A protein surface made largely of strands and loops poses an awkward chemical problem. Its exposed backbone groups need hydrogen-bond partners to replace the water that a binder displaces, while its hydrophobic side chains lie scattered among polar and charged ones. Such a site, on an HTH arsR-type domain-containing protein from Verrucomicrobiales, was addressed here with a nanobody. All structures and effects were derived by computation, and none was measured experimentally.

Target sequence: MPADTVYAALGEPTRRRILQILSDGQPRTAGVLAGMVSKRLDATLKHLVGLRKAALVITADNTVDGRRQLYLLNPVIPVKPSAAGGRELDFGYCLMRC

Starting nanobody: QVQLVESGGGLVQAGGSLRLSCAASGFTLSDNIVHWYRQAPGKEREWVAAIDVGNGRTHYADSVKGRFTISRDNAKNTVYLQMNSLKPEDTAVYYCNVIKIITRVSGIEYWGQGTQVTVSA

Folding the sequences together gives this model.
């Protein structure tokens, strides 16, 4: 995706919070994410679409149980520990400390 | 065909250790993310740990951090969960899970059959 598409996605506070949540490596459903960011499911899904379009998150489907779609941080995004016990996401253009 | 096989479960006293293995066949783990989940009787499946097999980056649930270590052996196409300082609360069926990347923004989730871990007081 073009760099300006990535910057546009990162400019939205709810989308940054979703990325912060997913940086712990745990895949989550849209319903769980909506609860964690205190937003309605439909609003959360719109954010997730934007994040996926920017290739910041990926979706995973289950081959046996296709009823549950999971979201996770795209593995191409470098994640490293910080001295304070948190994480840093390296988008190349900037670092996001979680 | 894609298969994940867990092993290493068993009965252990509190404070003891076990090492679980997740061996993959039908694809190479090194391009993928492997997770461990667990499910106690009557409870929902709980995420435990993850490793990006390609670069070795690891993540842990707060409930196991400092006690469990996830690791890889790419030559054996296998991921491990070393569980130390085990507590009765760790009693569960442990499942290996992989998300095989299919496109730049999508993957498919595969599950193993699980291995029982029982921690007695």
């Amino acid at each position: 995706m073009p760099a300006d598409t990535v910057y546009a996605a990162l400019g939205e506070p709810t989308r940054r919070r979703i990325l912060q949540i997913l940086s712990d490596g745990q895949p989550r459903t849209a319903g769980v994410l909506a609860g964690m960011v205190s937003k309605r499911l439909d609003a959360t899904l719109k954010h997730l679409v934007g994040l996926r379009k920017a290739a910041l998150v990926i979706t995973a489907d289950n081959t046996v149980d296709g009823r549950r779609q999971l979201y996770l941080l795209n593995p191409v995004i470098p994640v490293k520990p910080s001295a304070a016990g948190g994480r840093e996401l390296d988008f190349g253009y900037c670092l996001m400390r979680c | 065909q894609v298969q994940l096989v867990e092993s290493g479960g068993g009965l252990v006293q509190a404070g003891g250790s076990l090492r679980l293995s997740c061996a993959a066949s039908g694809f190479t783990l090194s391009d993928n993310i492997v997770h461990w989940y667990r499910q106690a009787p009557g409870k929902e499946r709980e995420w435990v740990a993850a490793i990006d097999v390609g670069n070795g980056r690891t993540h842990y649930a707060d409930s196991v951090k400092g006690r469990f270590t996830i690791s890889r052996d790419n030559a054996k196409n296998t991921v491990y969960l070393q569980m130390n300082s085990l507590k009765p609360e760790d009693t569960a069926v442990y499942y290996c899970n992989v998300i095989k990347i299919i496109t730049r923004v999508s993957g498919i989730e595969y599950w193993g059959q699980g291995t029982q871990v029982t921690v007695s007081a």

Residues were numbered sequentially along each chain, without an antibody numbering scheme. In the starting model, the binder's CDR3 ran along the target strand around T59–D61, pairing backbone to backbone. CDR1, CDR2 and framework residue W47 met the target's D24–P27 and P75–V79 segments. Every substitution was made in the binder, and each mutant was built from and compared with the current lead, initially the starting nanobody.

## Mutant 1: R104→P

In CDR3, R104 was hydrogen-bonded through its backbone to target N74. Given R104→P, the binder was predicted to bind better, and the mutant became the current lead. Proline kept the bond, presumably through its carbonyl, since it has no amide hydrogen, while binder E109 lost its backbone bond to target T63. These contacts did not explain the gain.

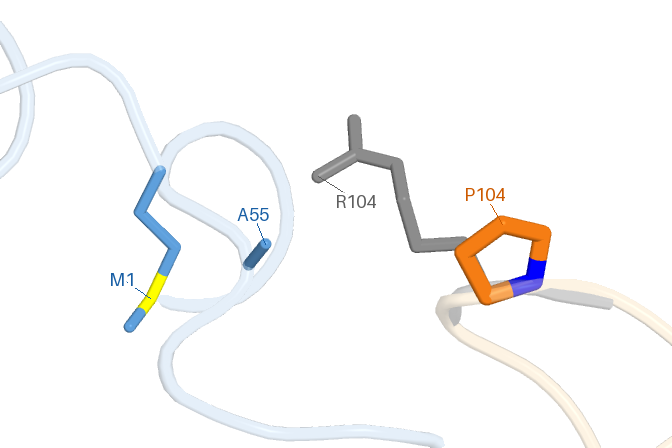
R104→P near target M1 and A55, with the old side chain in gray, the new one in orange and target residues in blue. Dashes in these pictures mark polar contacts in a single prediction; only those that persist from model to model count as bonds in the text.

## Mutant 2: I108→L/E109→Q

Further along CDR3, I108 only grazed target D61 and T63, while E109 paired with the backbone of D61 and lay against N62. The predicted effect of I108→L/E109→Q was to strengthen binding, and both substitutions were carried forward.

L108 packed against target T63. Q109 retained the backbone pairing, added hydrogen bonds to the backbone of target A60 and R68, and settled against A60, D61, N62 and L70. An amide can donate hydrogen bonds where a carboxylate cannot, and brings no negative charge near D61. This plausibly helped, although the contributions of the two substitutions were not separated.

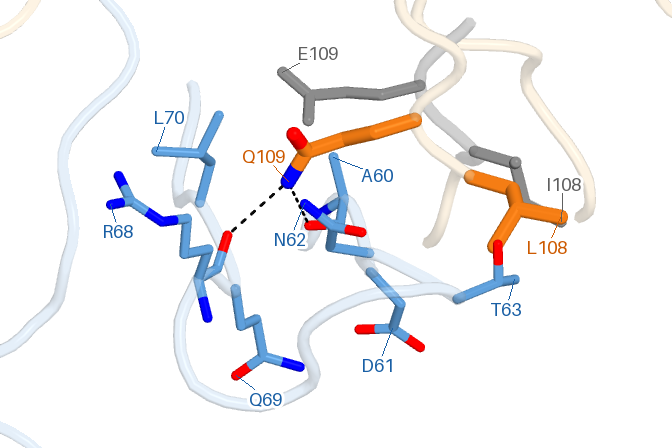
I108→L/E109→Q with target A60–T63 and R68–L70.

## Mutant 3: G107→A/Q109→E

G107 paired with the backbone of target T59 and D61, and Q109 made the contacts just described. G107→A/Q109→E was computed to be strongly unfavorable for binding and was discarded. No reliable model of the complex emerged. A methyl group may have crowded the strand pairing, and glutamate gave up the amide donor, but neither could be blamed individually.

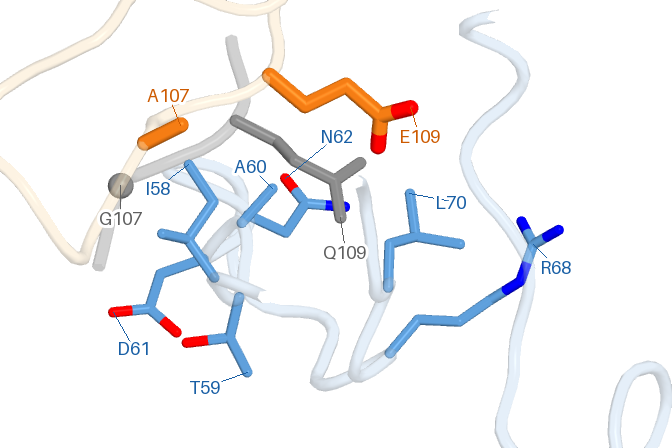
G107→A/Q109→E with target I58–N62, R68 and L70.

## Mutant 4: S106→L/Q109→T

S106 made only glancing contact with target R52, I58 and T59, whereas Q109 reached the backbone of A60 and R68. The S106→L/Q109→T mutant was predicted to associate far less readily than the current lead, and its placement was uncertain. Threonine was probably too short to replace glutamine's hydrogen bonds, though the leucine could also have contributed.

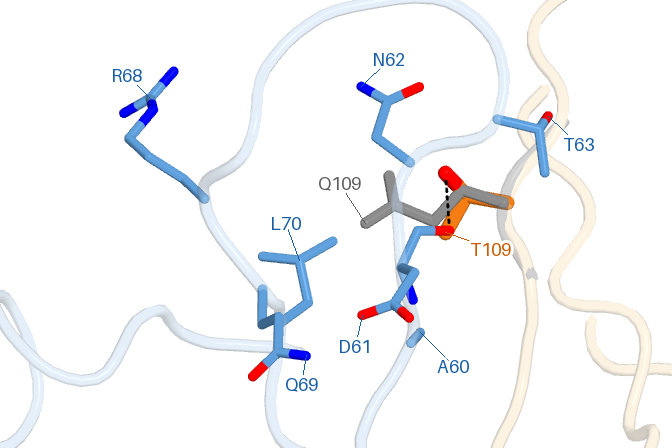
Q109→T with target A60–T63 and R68–L70.

## Mutant 5: V105→T

V105 of CDR3 packed against target R52 and A55, and its backbone bonded to R52 and T59. With V105→T, the binder was expected to bind about as well as before, so valine stayed. Threonine reproduced all these contacts, probably because it shares valine's size and β-branched shape.

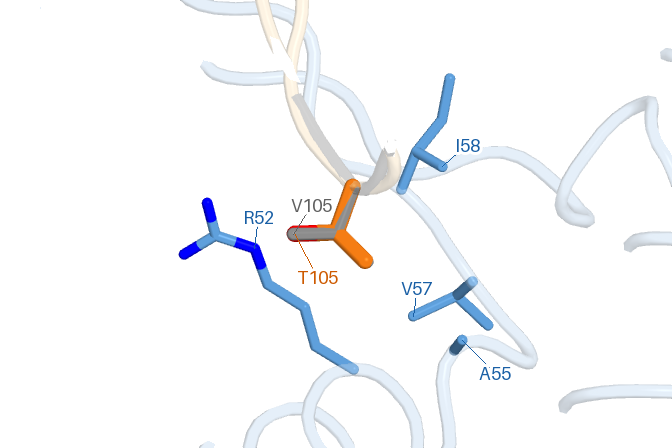
V105→T with target R52, A55, V57 and I58.

## Mutant 6: D52→N

The binder's D52, in CDR2, scarcely reached target P75. In the calculations, D52→N left binding essentially as it was, and it was not adopted. Asparagine made equally little contact, which suggested that removing the charge alone achieved little.

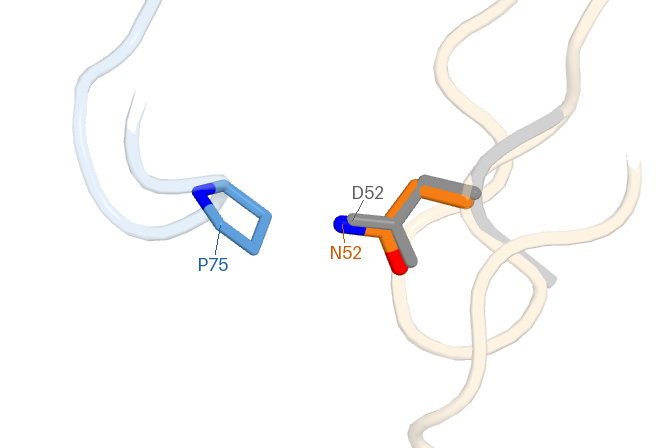
D52→N beside target P75.

## Mutant 7: I99→F/P104→I

In CDR3, I99 rested on target A60 and L72, and P104 held the backbone bond to N74. I99→F/P104→I was predicted to be highly unfavorable, and the current lead was retained. The complex could not be modelled with confidence. A rigid aromatic ring may have fitted poorly in isoleucine's place, but the accompanying substitution left the cause open.

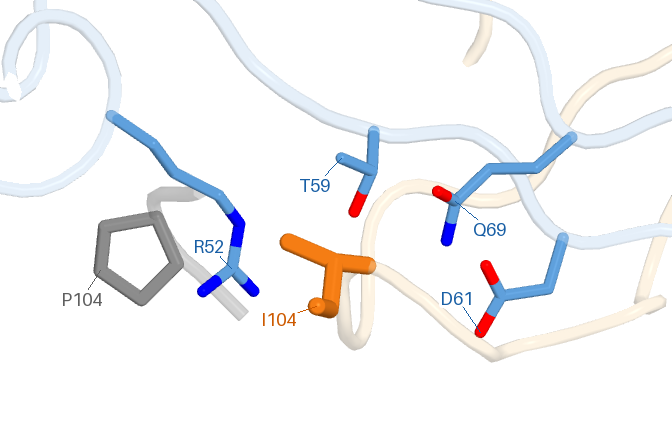
P104→I, laid onto the earlier design's pose, with target R52, T59, D61 and Q69.

## Mutant 8: P104→R/G107→M

Both original residues contacted the target through their backbones, P104 at N74 and G107 at T59 and D61. The P104→R/G107→M mutant was computed to associate much less readily than the current lead and had no dependable bound arrangement. Since arginine had been accommodated in the starting complex, methionine was the likelier cause.

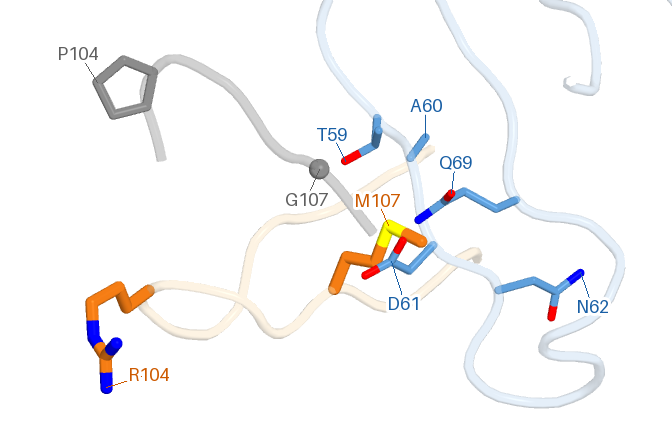
P104→R/G107→M, laid onto the earlier design's pose, with target T59–N62 and Q69.

## Mutant 9: D52→Y

Binder D52 still lay at the fringe of target P75. On receiving D52→Y, the binder was predicted to bind better, and this mutant became the current lead. Tyrosine packed against P75, and binder R57 regained a hydrogen bond to the backbone of target I77 that had been present in the starting model. Aromatic rings stack well on proline, and such a contact may have steadied CDR2.

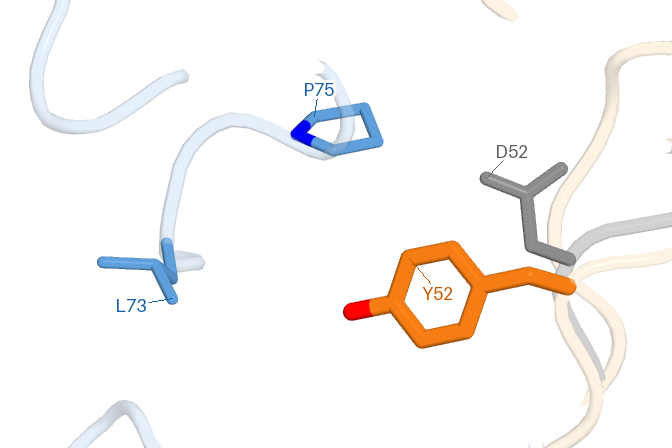
D52→Y with target L73 and P75.

## Mutant 10: Y52→R

The binder's Y52 now lay against target P75. The modelled consequence of Y52→R was a large reduction in binding, so tyrosine was kept. Arginine also packed on P75 and even bonded to its backbone, but binder R57 lost its bond to target I77. A flexible cation may have replaced the ring poorly, or repelled the nearby R57.

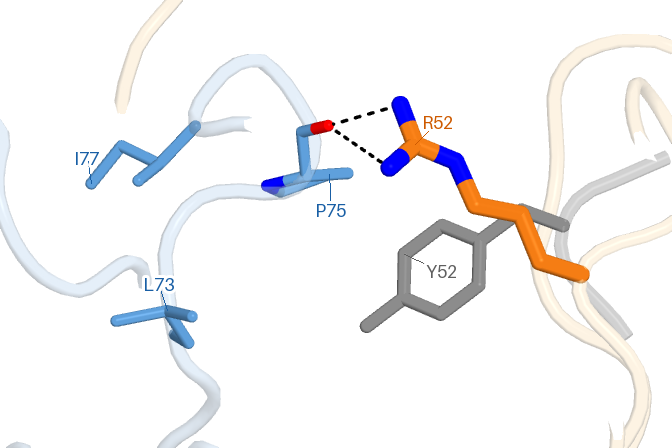
Y52→R with target L73, P75 and I77.

## Mutant 11: G107→M

G107, the backbone partner of target T59 and D61, was next replaced alone. G107→M was strongly unfavorable for predicted binding and was rejected. No credible pose was obtained. Methionine was thus sufficient for a loss like that of mutant 8, probably because the close strand pairing left no room for a side chain.

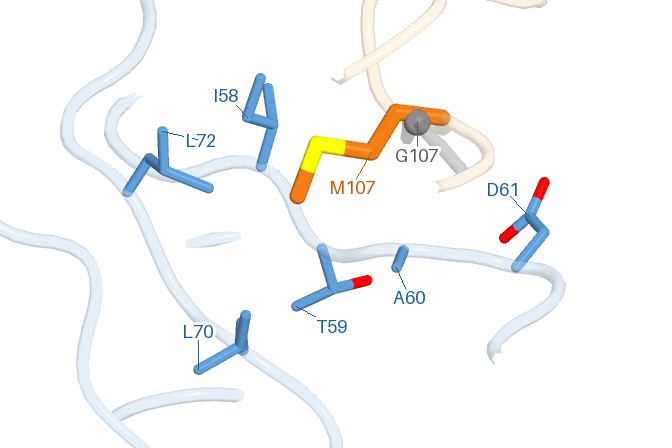
G107→M with target I58–D61, L70 and L72.

## Mutant 12: P104→R

P104 contributed its backbone bond to target N74. The P104→R revertant was predicted to associate about as readily as the current lead, and proline remained. The bond persisted, as expected of a main-chain interaction. The advantage of proline in mutant 1 therefore did not recur in this background, for reasons the contacts did not reveal.

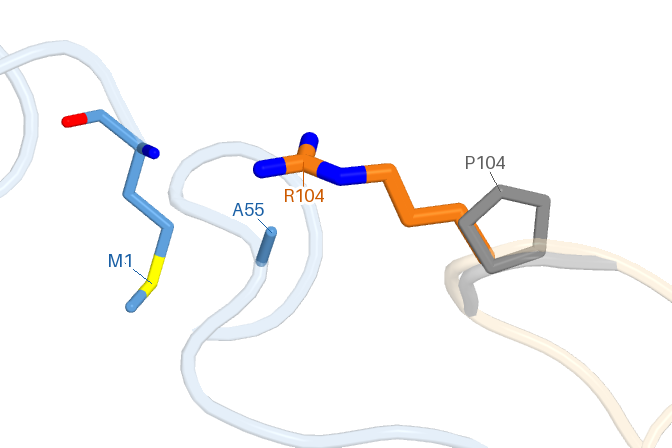
P104→R with target M1 and A55.

## Mutant 13: V105→T

V105, still packed on target R52 and A55 and backbone-bonded to R52 and T59, was retested with tyrosine now in CDR2. Given V105→T, the binder was again expected to bind no differently, and valine was retained. Threonine lost the packing on R52 but kept A55 and the backbone bonds, suggesting that the lost contact mattered little.

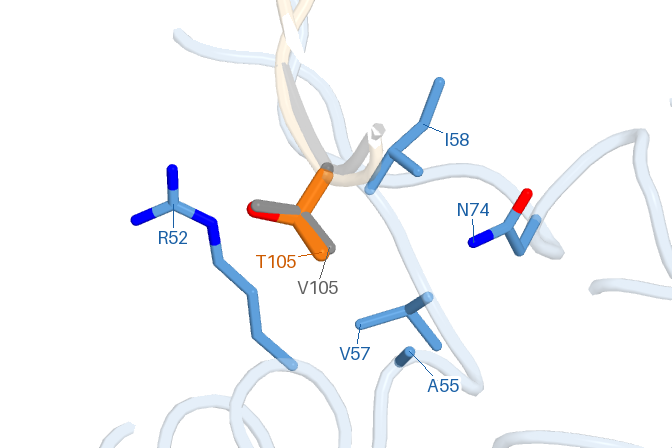
V105→T with target R52, A55, V57, I58 and N74.

## Mutant 14: I99→Y

I99 covered the hydrophobic patch formed by target A60 and L72. The computed effect of I99→Y was to weaken binding sharply, and it was discarded. Tyrosine still touched that patch, but binder Q109 lost its packing on target D61 and N62 and its bond to R68. The larger ring apparently disturbed Q109, a problem that phenylalanine may have shared in mutant 7.

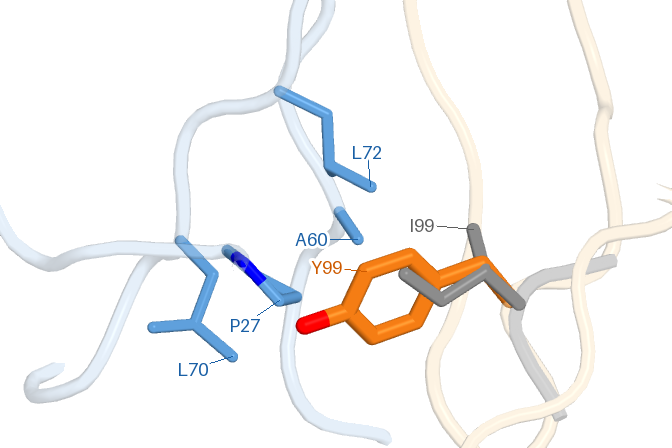
I99→Y with target P27, A60, L70 and L72.

## Mutant 15: P104→H

The contact made by P104 remained its backbone bond to target N74. P104→H was predicted to be neutral for binding and was not carried forward. Histidine preserved the bond, as arginine had, which implied that the side chain mattered little in this background.

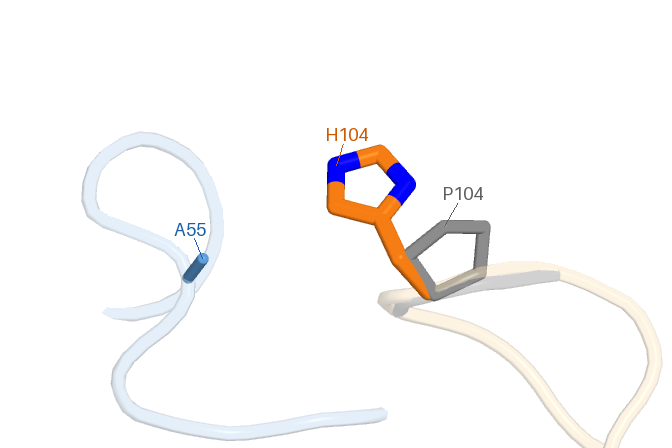
P104→H near target A55.

## Mutant 16: Y52→T/Y110→H

Binder Y52 packed on target P75, while Y110 of CDR3 no longer had a consistent target contact. The Y52→T/Y110→H mutant was expected to associate far less readily than the current lead, and no convincing complex was found. Threonine probably could not cover P75 as the ring had, although an indirect effect of histidine on CDR3 could not be excluded.

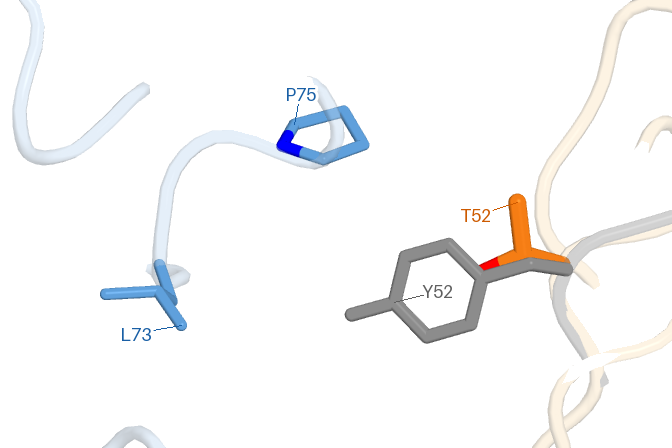
Y52→T, laid onto the earlier design's pose, with target L73 and P75.

## Mutant 17: G107→H

G107 lay along the target strand, bonded to T59 and D61. With G107→H, the binder was predicted to bind much worse, so glycine stayed. The mutant could not be placed reliably. That a polar ring fared like nonpolar methionine pointed to crowding, or to a backbone conformation favored by glycine.

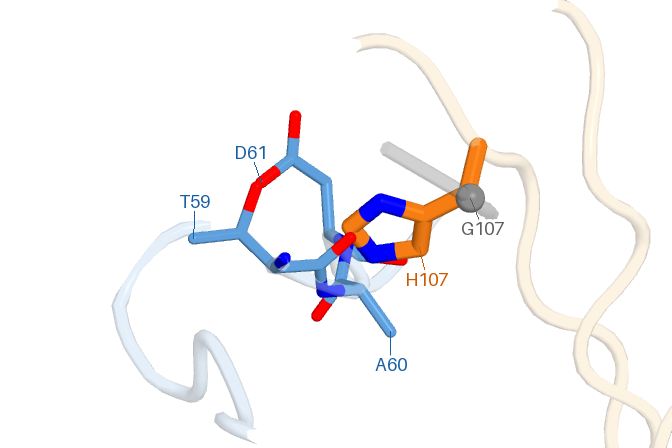
G107→H, laid onto the earlier design's pose, with target T59–D61.

## Mutant 18: G107→Y/L108→R

G107 paired with target T59 and D61, and the adjacent L108 rested on T63. In the calculations, G107→Y/L108→R greatly reduced binding, and the pair was rejected. Again the binding mode was unresolved. Given the single substitutions at 107, tyrosine could have accounted for the loss, so little was learned about arginine at 108.

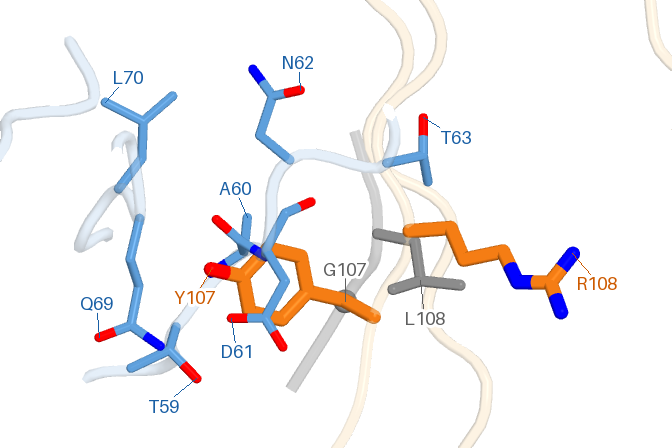
G107→Y/L108→R, laid onto the earlier design's pose, with target T59–T63, Q69 and L70.

## Mutant 19: S106→Q

S106 only brushed target R52, I58 and T59. S106→Q was computed to be neutral for binding, and serine was retained. Glutamine formed a hydrogen bond to target D61, but the cost of desolvating and ordering a flexible side chain may have offset it.

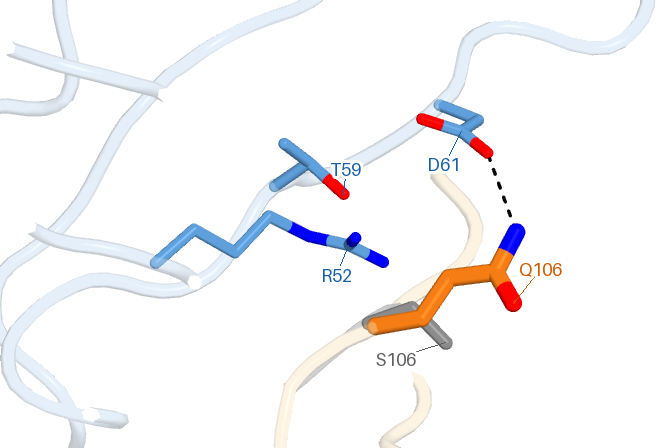
S106→Q with target R52, T59 and D61.

## The final design and the requirements of the site

The best design was mutant 9, which carried D52→Y/R104→P/I108→L/E109→Q. It was predicted to bind far better than the starting nanobody, with a confidently modelled interface.

Final nanobody: QVQLVESGGGLVQAGGSLRLSCAASGFTLSDNIVHWYRQAPGKEREWVAAIYVGNGRTHYADSVKGRFTISRDNAKNTVYLQMNSLKPEDTAVYYCNVIKIITPVSGLQYWGQGTQVTVSA

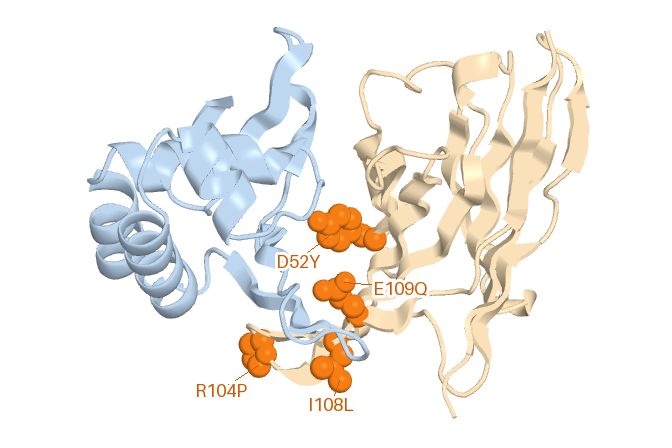
The final complex, with the target in pale blue, the binder in pale orange and the side chains differing from the start as orange spheres.

The predictions favored a CDR3 paired closely with the target's T59–D61 strand through binder V105, G107 and Q109. Glycine was preferred at 107, where every mutant bearing a side chain fared far worse. Glutamine at 109, able to donate hydrogen bonds to the target backbone, was favored together with leucine at 108 against target T63. A compact aliphatic residue at 99 suited target A60 and L72, and an aromatic ring at binder position 52 suited P75. Binder I33, H35, W47, R57 and H59 completed the interface but were not varied.

There was more latitude at 104, which accepted proline, arginine or histidine, at 105, which accepted valine or threonine, and at 106, which accepted serine or glutamine. The predictions argued against replacing G107, introducing an aromatic ring at 99, or putting arginine at binder position 52. Nor did they reward every added hydrogen bond: they favored side chains that fitted the target while leaving the neighboring contacts intact.